Researcher: The target is a Roadblock/LAMTOR2 domain-containing protein from Bacteria candidate phyla, and the binder is an antibody Fv.

Target sequence: MIERLLQTTGYRGYGVLNEYGAYIEGSYNNDLGSSLGKSIFELKSIIEGSIGPFQITTIRGRDGAIFIACNQNKTYFVHTLRETNYGLVRKILLELVKR

Starting design: VH: EVQLQESGPSLVKPSQTLSLTCSVTGDSVTSDDYSWIRKFPGNKLEYMGYIDYEGYTYYHPSLKSRISITRDTSKNQYYLQLNSVTTEDTATYYCARGQGEYWGQGTSVTVSS VL: DIVLTQSPATLSVTPGDSVSLSCRASQSIASFLHWYQQKSHESPRLLIKYATTLESGIPSRFSGSGSGTDFTLSINSVETEDFGMYFCQQLVSLPLTFGGGTKLEIK

Folding the sequences together gives this model.
């Protein structure tokens, strides 16, 4: 499942956070992964505090995109270039969080 | 349960604009990406583009100067506009959920003077 | 753009035969390939996703294999309802592209 993400066009990196927001897996070294994970988990917490649990969101910027997908146990984040198949990345992430 | 239905003219004159509507029932047009795909005479398929669940669009580079995909969430519809058509745009046009996971019935469009 | 070459263009068989349809990509697409069936006067129907995963509701006589550049759709014991066009589609790179199709017809 994760292996499919690594093969997508425009893929740049991914991380996985546990239910407490700790960086447990990913393409980043531990320092960077933990720093990015902290920011991602804070964003998730702010959103859920306002509108309740969510499953997936995509943030598109000038130079690329960040996908965030979560369930009760894990939070996945993926960094891509702008030239990616957004629908494919979204579908892979939704399959990961369905379980 | 999800149904996609194309509607629009079957005949368009060269240099005019082709406008098609896809009506979505059984799901929200904002719950997935929605695509336009066409099949030319001779069974060649071309992926024209999509509007994603957030409303961002992607267009095939060869069509980018003359294509527009939009949606109206209150009507649960999305649209194709193709400007400056030629006879080479004669095809069966399909709306599709996702990037081809489920297809509408298709509508035949002829571009002829 | 990634070109998908399907072969053969036409395959004539008798019901009960087992067949294989080929799709070859101009560069690696990993496993990001879907297979579709389109019967006369019908819309395309998704059969196989991600090269090998059978779509829900599709008979088990259909199967997909391959990765990288060479992919195969197999039909074990063709039934009369299986005749029609078969297309492959790559999803790894935009623009998304389709193969030229294989027509499966009765001998």
């Amino acid at each position: 499942m994760i292996e499919r993400l690594l093969q997508t066009t425009g893929y740049r990196g991914y991380g996985v956070l546990n239910e407490y927001g700790a960086y447990i897996e990913g393409s980043y070294n531990n320092d960077l992964g933990s720093s990015l994970g902290k920011s991602i988990f804070e964003l998730k917490s702010i959103i859920e505090g306002s509108i309740g649990p969510f499953q997936i969101t995509t943030i598109r910027g000038r130079d690329g995109a960040i996908f965030i997908a979560c369930n009760q146990n894990k939070t996945y984040f993926v960094h891509t270039l702008r030239e990616t198949n957004y629908g494919l990345v979204r579908k892979i992430l939704l399959e990961l969080v369905k379980r | 349960e999800v149904q996609l239905q194309e509607s629009g003219p079957s005949l368009v004159k060269p240099s005019q604009t082709l406008s098609l509507t896809c009506s979505v029932t059984g799901d929200s047009v904002t719950s997935d990406d929605y695509s336009w795909i066409r099949k030319f005479p001779g069974n060649k398929l071309e992926y024209m583009g999509y509007i994603d669940y957030e409303g961002y669009t992607y267009y095939h580079p060869s069509l980018k100067s003359r294509i527009s995909i939009t949606r109206d969430t209150s009507k649960n519809q999305y649209y194709l506009q193709l400007n400056s058509v030629t006879t080479e745009d004669t095809a069966t046009y399909y709306c599709a959920r996702g990037q081809g996971e489920y297809w509408g019935q298709g509508t035949s469009v002829t571009v002829s003077s | 753009d990634i070109v998908l070459t399907q072969s053969p263009a036409t395959l004539s068989v008798t019901p009960g035969d087992s067949v294989s349809l080929s799709c070859r990509a101009s560069q690696s697409i990993a496993s990001f390939l879907h297979w579709y069936q389109q019967k006369s006067h019908e819309s395309p129907r998704l059969l196989i996703k991600y090269a090998t995963t059978l779509e829900s509701g599709i008979p088990s006589r259909f199967s997909g294999s391959g990765s990288g550049t060479d992919f195969t759709l197999s039909i074990n014991s063709v039934e009369t309802e299986d005749f029609g066009m078969y297309f492959c589609q790559q999803l790894v790179s935009l623009p998304l592209t389709f193969g030229g199709g294989t027509k499966l017809e009765i001998k």

How does the starting design sit on the target?

Modeller: Every structure and binding outcome here is a prediction from a modelled interface, not a measurement. Numbering is sequential along each chain, and residues without a VH or VL label are the target's.

VH meets a basic patch. VH D32 forms salt bridges with R90 and K91 on a helix, while VH D52 and VH E54 pair with R60 on a strand. VH Y56 also rests against R60, and VH Y53 lies on R90 and hydrogen bonds to T58. The loop residue N85 hydrogen bonds with VH Q99 and the backbone of VL L91, and touches VL L94.

VL F32 nestles among R4, Q7, T8, L88 and I92. Around it, VL Y50 touches R4, VL A30 touches Q7, and the VL V92 backbone hydrogen bonds to T9.

Researcher: Is the VH Y53W variant worth pursuing for binding?

Modeller: Not for binding; the prediction is about unchanged, so the starting design remains the parent. This CDR-H2 ring keeps its contact with R90 but trades the T58 hydrogen bond for packing against I56, and VH D33 gains a salt bridge to R90. The gains and the loss may cancel.

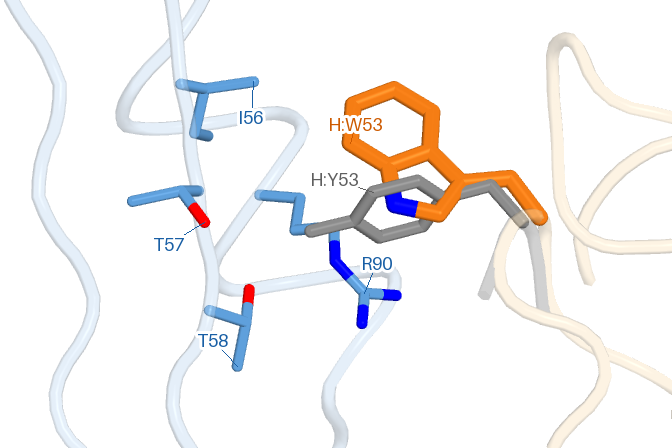
VH Y53W, with the old side chain gray, the new one orange, and target residues I56, T58 and R90 blue. In every panel, a dashed line is a polar contact in that particular model; the description keeps to bonds found in a majority of the models.

Researcher: Does the binder bind the target better with VL Y50G?

Modeller: No, it is predicted to bind far worse. The CDR-L2 tyrosine lies against R4, and with glycine the binder has no reliable placement. Removing the ring probably takes away a surface for the arginine and may loosen the loop.

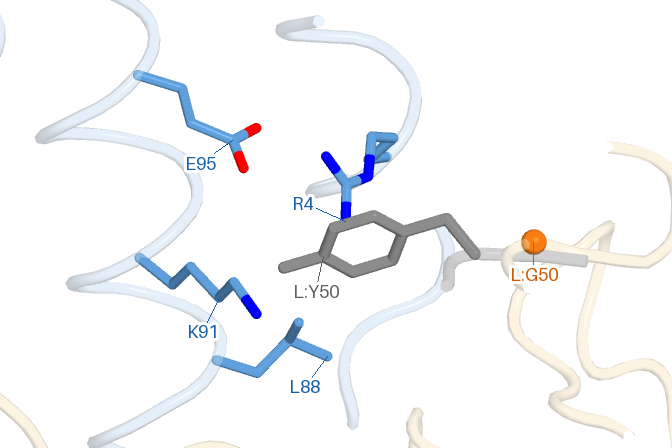
VL Y50G with target residues R4, L88, K91 and E95.

Researcher: Is binding enhanced by VH E54T/Q99N?

Modeller: No, predicted binding is greatly diminished. Threonine removes a CDR-H2 charge that pairs with R60, and asparagine shortens the CDR-H3 amide that reaches N85. The new complex is too uncertain to read contacts from, and either edit could be responsible.

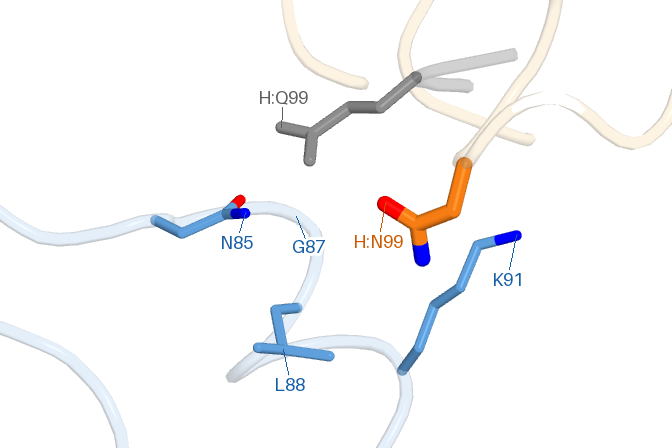
VH Q99N with target residues N85, G87, L88 and K91.

Researcher: Is VH Y53W/E54D worth pursuing?

Modeller: Yes, it is predicted to bind far better, and it becomes the parent. VH W53 gives up the T58 hydrogen bond and spreads across Y86, G87 and R90, while VH D54 keeps the R60 salt bridge. Since tryptophan alone makes little difference, the shorter acid matters here, perhaps by letting the ring settle on the helix. Whether it would help alone is unknown.

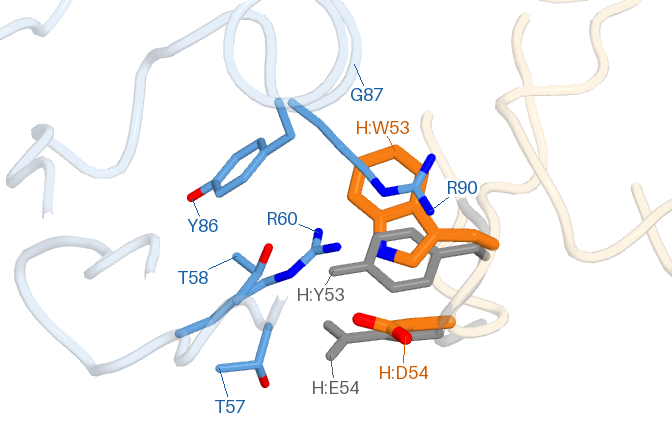
VH Y53W/E54D with target residues T58, R60, Y86, G87 and R90.

Researcher: Does the new parent bind better with VH G98P?

Modeller: No, far worse by prediction. This CDR-H3 glycine only grazes K91, yet proline leaves no dependable binding arrangement. I suspect the loop needs a backbone shape that proline cannot adopt.

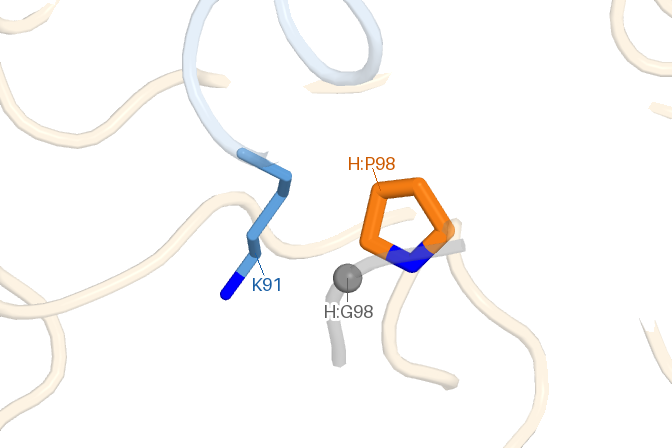
VH G98P with target residue K91.

Researcher: Is binding enhanced by VH W53D?

Modeller: No, computed binding is diminished. Aspartate forms a salt bridge with R90 and VL L94 gains contact with N85, but the broad packing on Y86, G87 and R90 goes, as does the bridge from VH D54 to R60. Covering this helix seems more valuable than matching its charge.

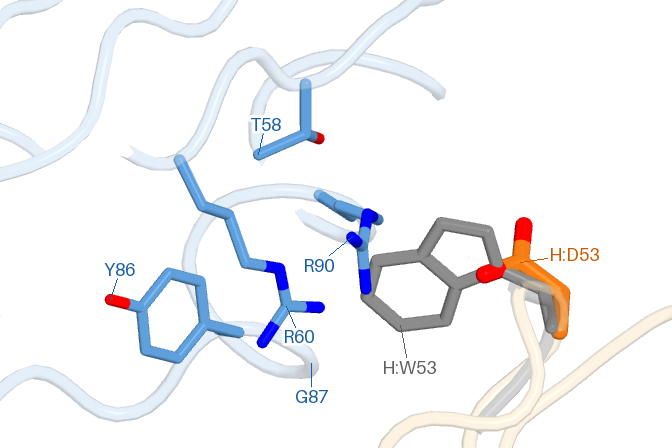
VH W53D with target residues R60, Y86, G87 and R90.

Researcher: Is the VH Y56T/VL V92N design worth pursuing?

Modeller: No, it is expected to bind far worse. In CDR-H2, a hydrogen bond to R60 replaces the ring's packing, while in CDR-L3 the backbone bond to T9 survives. VH W53 also loses Y86 and G87. Lost aromatic packing may explain the drop, but the two edits cannot be separated.

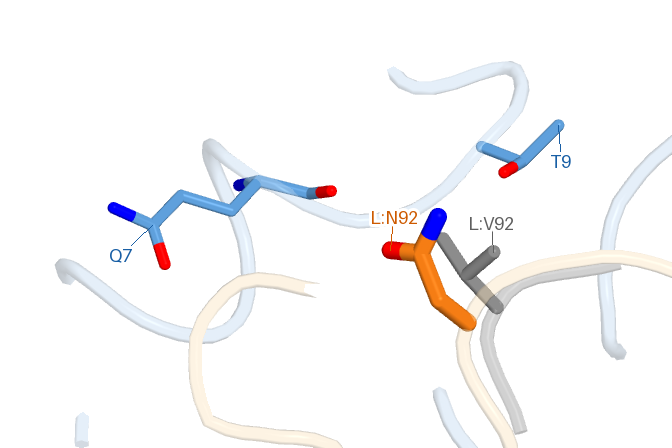
VL V92N with target residues Q7 and T9.

Researcher: Does it bind better with VH D33E?

Modeller: No, the prediction is about the same, and the parent keeps aspartate. This CDR-H1 residue skims G87, and glutamate skims both N85 and G87. The charge is preserved, and the extra length finds no firm partner.

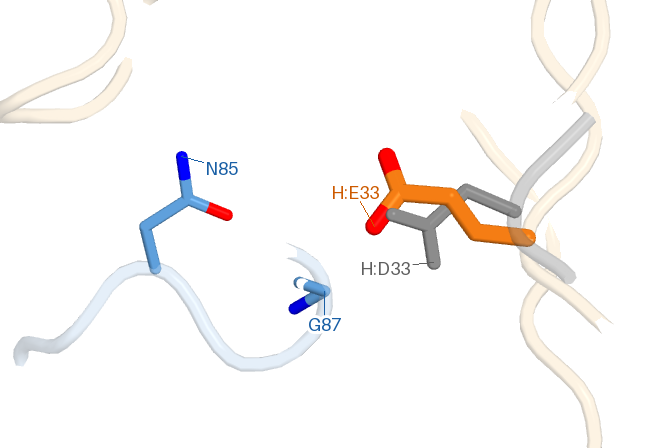
VH D33E with target residues N85 and G87.

Researcher: Is binding enhanced by the VL S93N variant?

Modeller: No, modelled binding is diminished. The CDR-L3 serine only brushes T9, whereas asparagine hydrogen bonds to it, and VL V92 gains packing on T8. These look like gains, so the contacts do not explain the result.

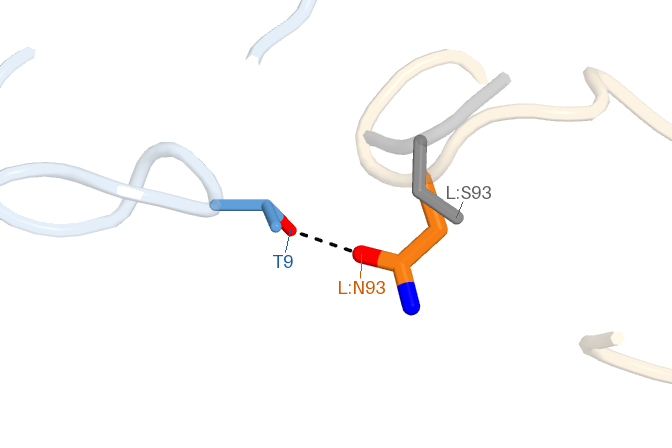
VL S93N with target residue T9.

Researcher: Is VH D54P worth pursuing for binding?

Modeller: No, it is predicted to bind far worse, with no trustworthy placement on the target. Proline removes the acid that pairs with R60 and restricts the CDR-H2 backbone next to VH W53. Either effect could contribute.

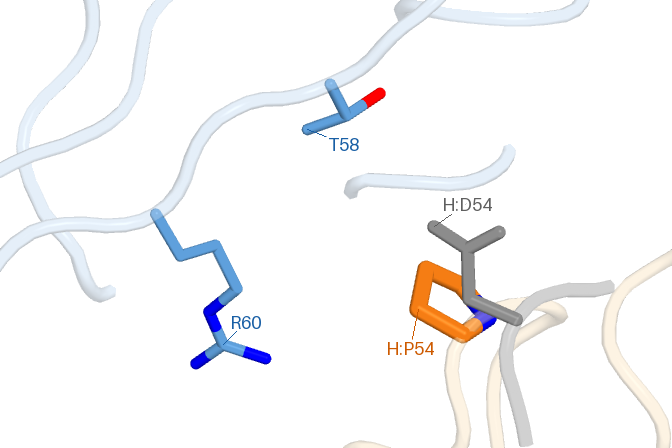
VH D54P with target residues T58 and R60.

Researcher: Does the binder hold the target better with VH D52S?

Modeller: No, worse in the prediction. The CDR-H2 salt bridge to R60 disappears, and serine finds no lasting contact. VH D33, VH Y50 and VH Y56 gain hydrogen bonds to the backbone of G87, T84 and R82 respectively, but VH W53 loses G87, and VL A30 and VL F32 lose Q7. The aspartate may help position the whole Fv.

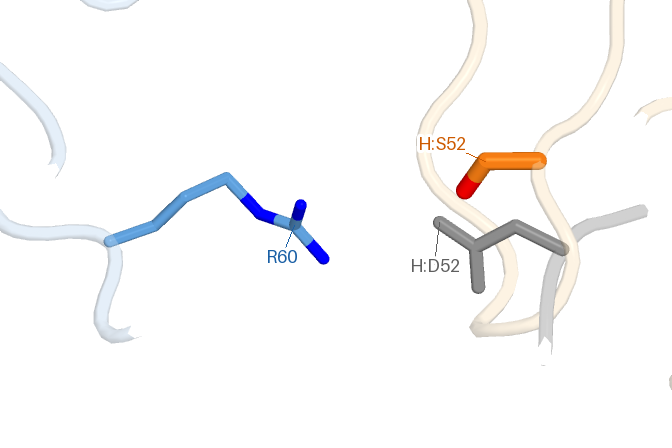
VH D52S with target residue R60.

Researcher: Is binding enhanced by VH G100L?

Modeller: Yes, predicted binding is enhanced, and this design becomes the parent. Neither residue at this CDR-H3 position touches the target consistently. Elsewhere, VL L94 gains packing on N85 and VL Y50 loses it on L88. That does not clearly explain the gain; leucine might steady the loop or the pairing of VH with VL.

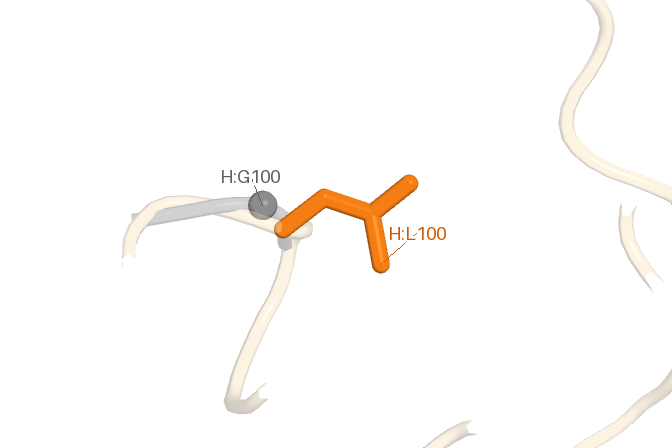
VH G100L, with no target residue close enough to be drawn.

Researcher: Is the VL L91Y variant worth pursuing?

Modeller: Yes, it is expected to bind better, and the edit joins the parent. This CDR-L3 position keeps its backbone hydrogen bond to N85, and the ring adds packing against L88. Covering that hydrophobic helix residue plausibly outweighs the accompanying loss of the salt bridge between VH D54 and R60.

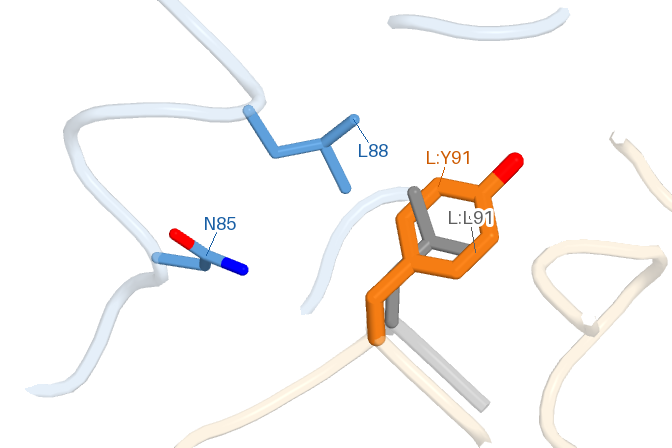
VL L91Y with target residues N85 and L88.

Researcher: Does it bind better with VL F32Y?

Modeller: No, computed binding is far worse. The CDR-L1 ring still contacts R4, Q7, T8 and L88, and adds a hydrogen bond to the R4 backbone. Across the interface, however, VH S31 loses its backbone hydrogen bond to R90, and VH W53 loses Y86 and G87. Making room for the hydroxyl may tilt VH away from the helix.

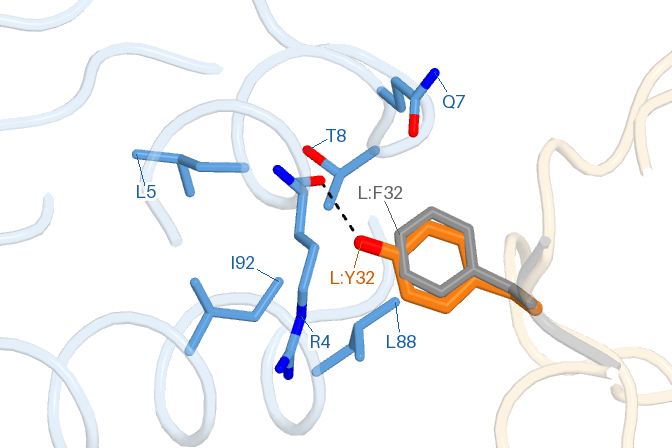
VL F32Y with target residues R4, Q7, T8 and L88.

Researcher: Is binding enhanced by VH D33S?

Modeller: No, it is predicted to be greatly diminished. Aspartate lightly touches N85 and G87, while serine makes no stable contact. VH D52 gains a salt bridge to R90, VH D54 regains one to R60, and VH Y50 hydrogen bonds to the T84 backbone. Yet VH S31 again loses R90, and VH W53 loses Y86 and G87. Since glutamate is tolerated in an earlier parent, negative charge here may help hold the arrangement.

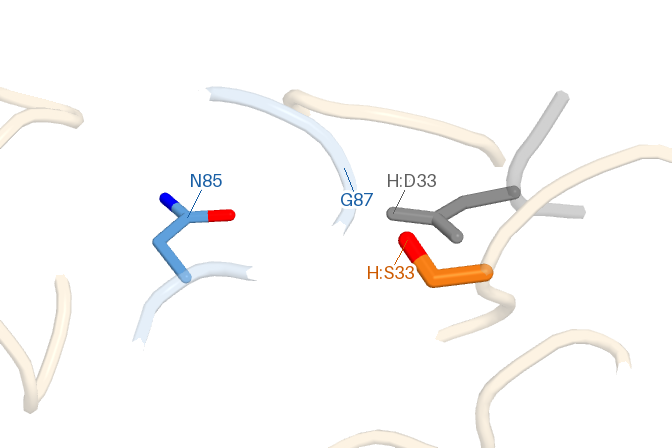
VH D33S with target residues N85 and G87.

Researcher: Is VL S93L worth pursuing?

Modeller: No, modelled binding is far worse. In this parent serine already sits against T9, and leucine does likewise, but VH S31 loses its bond to R90 and VH W53 loses G87. With asparagine also unfavorable, the position appears to prefer a small side chain.

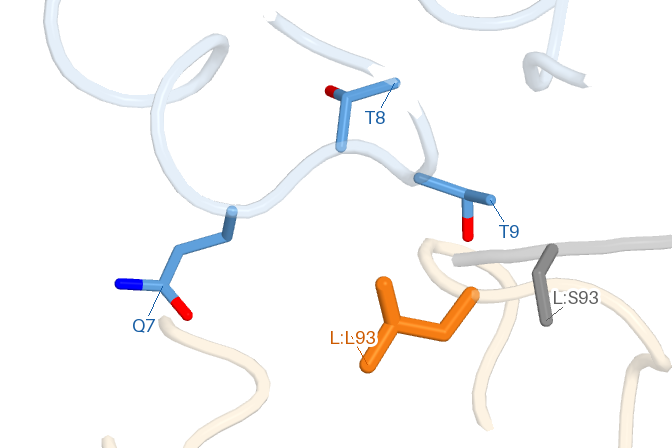
VL S93L with target residues Q7, T8 and T9.

Researcher: Does the binder bind better with VH Y50F?

Modeller: No, the prediction is far worse. This CDR-H2 ring goes from grazing Y86 to packing against it. VH Y56 also gains Y86, VH D33 hydrogen bonds to the G87 backbone, and VH D54 regains R60. Against that, VH S31 loses R90, VH W53 loses G87, and VL A30 loses Q7. Removing the hydroxyl seems to shift the Fv into a less favorable position.

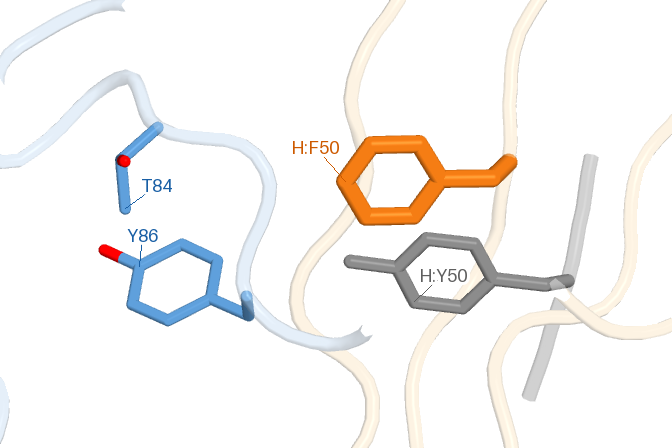
VH Y50F with target residues T84 and Y86.

Researcher: Which design is best overall?

Modeller: The one carrying VH Y53W/E54D/G100L and VL L91Y. It is predicted to bind far better than the start, and its interface is modelled with confidence.

Final design: VH: EVQLQESGPSLVKPSQTLSLTCSVTGDSVTSDDYSWIRKFPGNKLEYMGYIDWDGYTYYHPSLKSRISITRDTSKNQYYLQLNSVTTEDTATYYCARGQLEYWGQGTSVTVSS VL: DIVLTQSPATLSVTPGDSVSLSCRASQSIASFLHWYQQKSHESPRLLIKYATTLESGIPSRFSGSGSGTDFTLSINSVETEDFGMYFCQQYVSLPLTFGGGTKLEIK

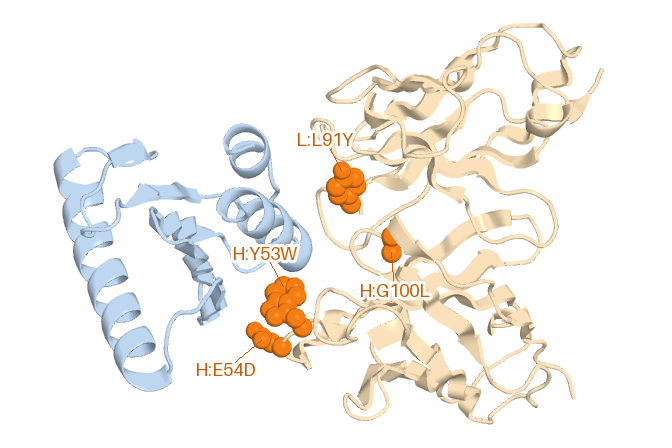
The whole final complex, with the target pale blue, the binder pale orange, and side chains that differ from the start as orange spheres.

Researcher: What does this target want from a binder?

Modeller: The predictions favor aromatic cover on its helices: tryptophan at VH 53 over Y86, G87 and R90, tyrosine at VL 91 on L88, phenylalanine at VL 32 among R4, Q7, T8 and L88, and tyrosine at VL 50 on R4.

They also favor acids near the basic patch. In the best design VH D52 pairs with R60, which VH Y56 rests against, and VH E101 pairs with K91. Aspartate at VH 54 helps alongside the tryptophan, although its own salt bridge appears dispensable. Hydrogen bonds complete the interface, linking VH Q99 and the VL Y91 backbone to N85, the VL V92 backbone to T9, and the VH S31 backbone to R90. Even with little direct contact, an acid at VH 33, tyrosine at VH 50 and leucine at VH 100 are preferred.

The predictions disfavor proline at VH 54 or VH 98 and larger residues at VL 93. They also warn against trusting an added hydrogen bond or salt bridge, since every edit that pulls VH W53 off G87 weakens predicted binding, whatever it gains elsewhere.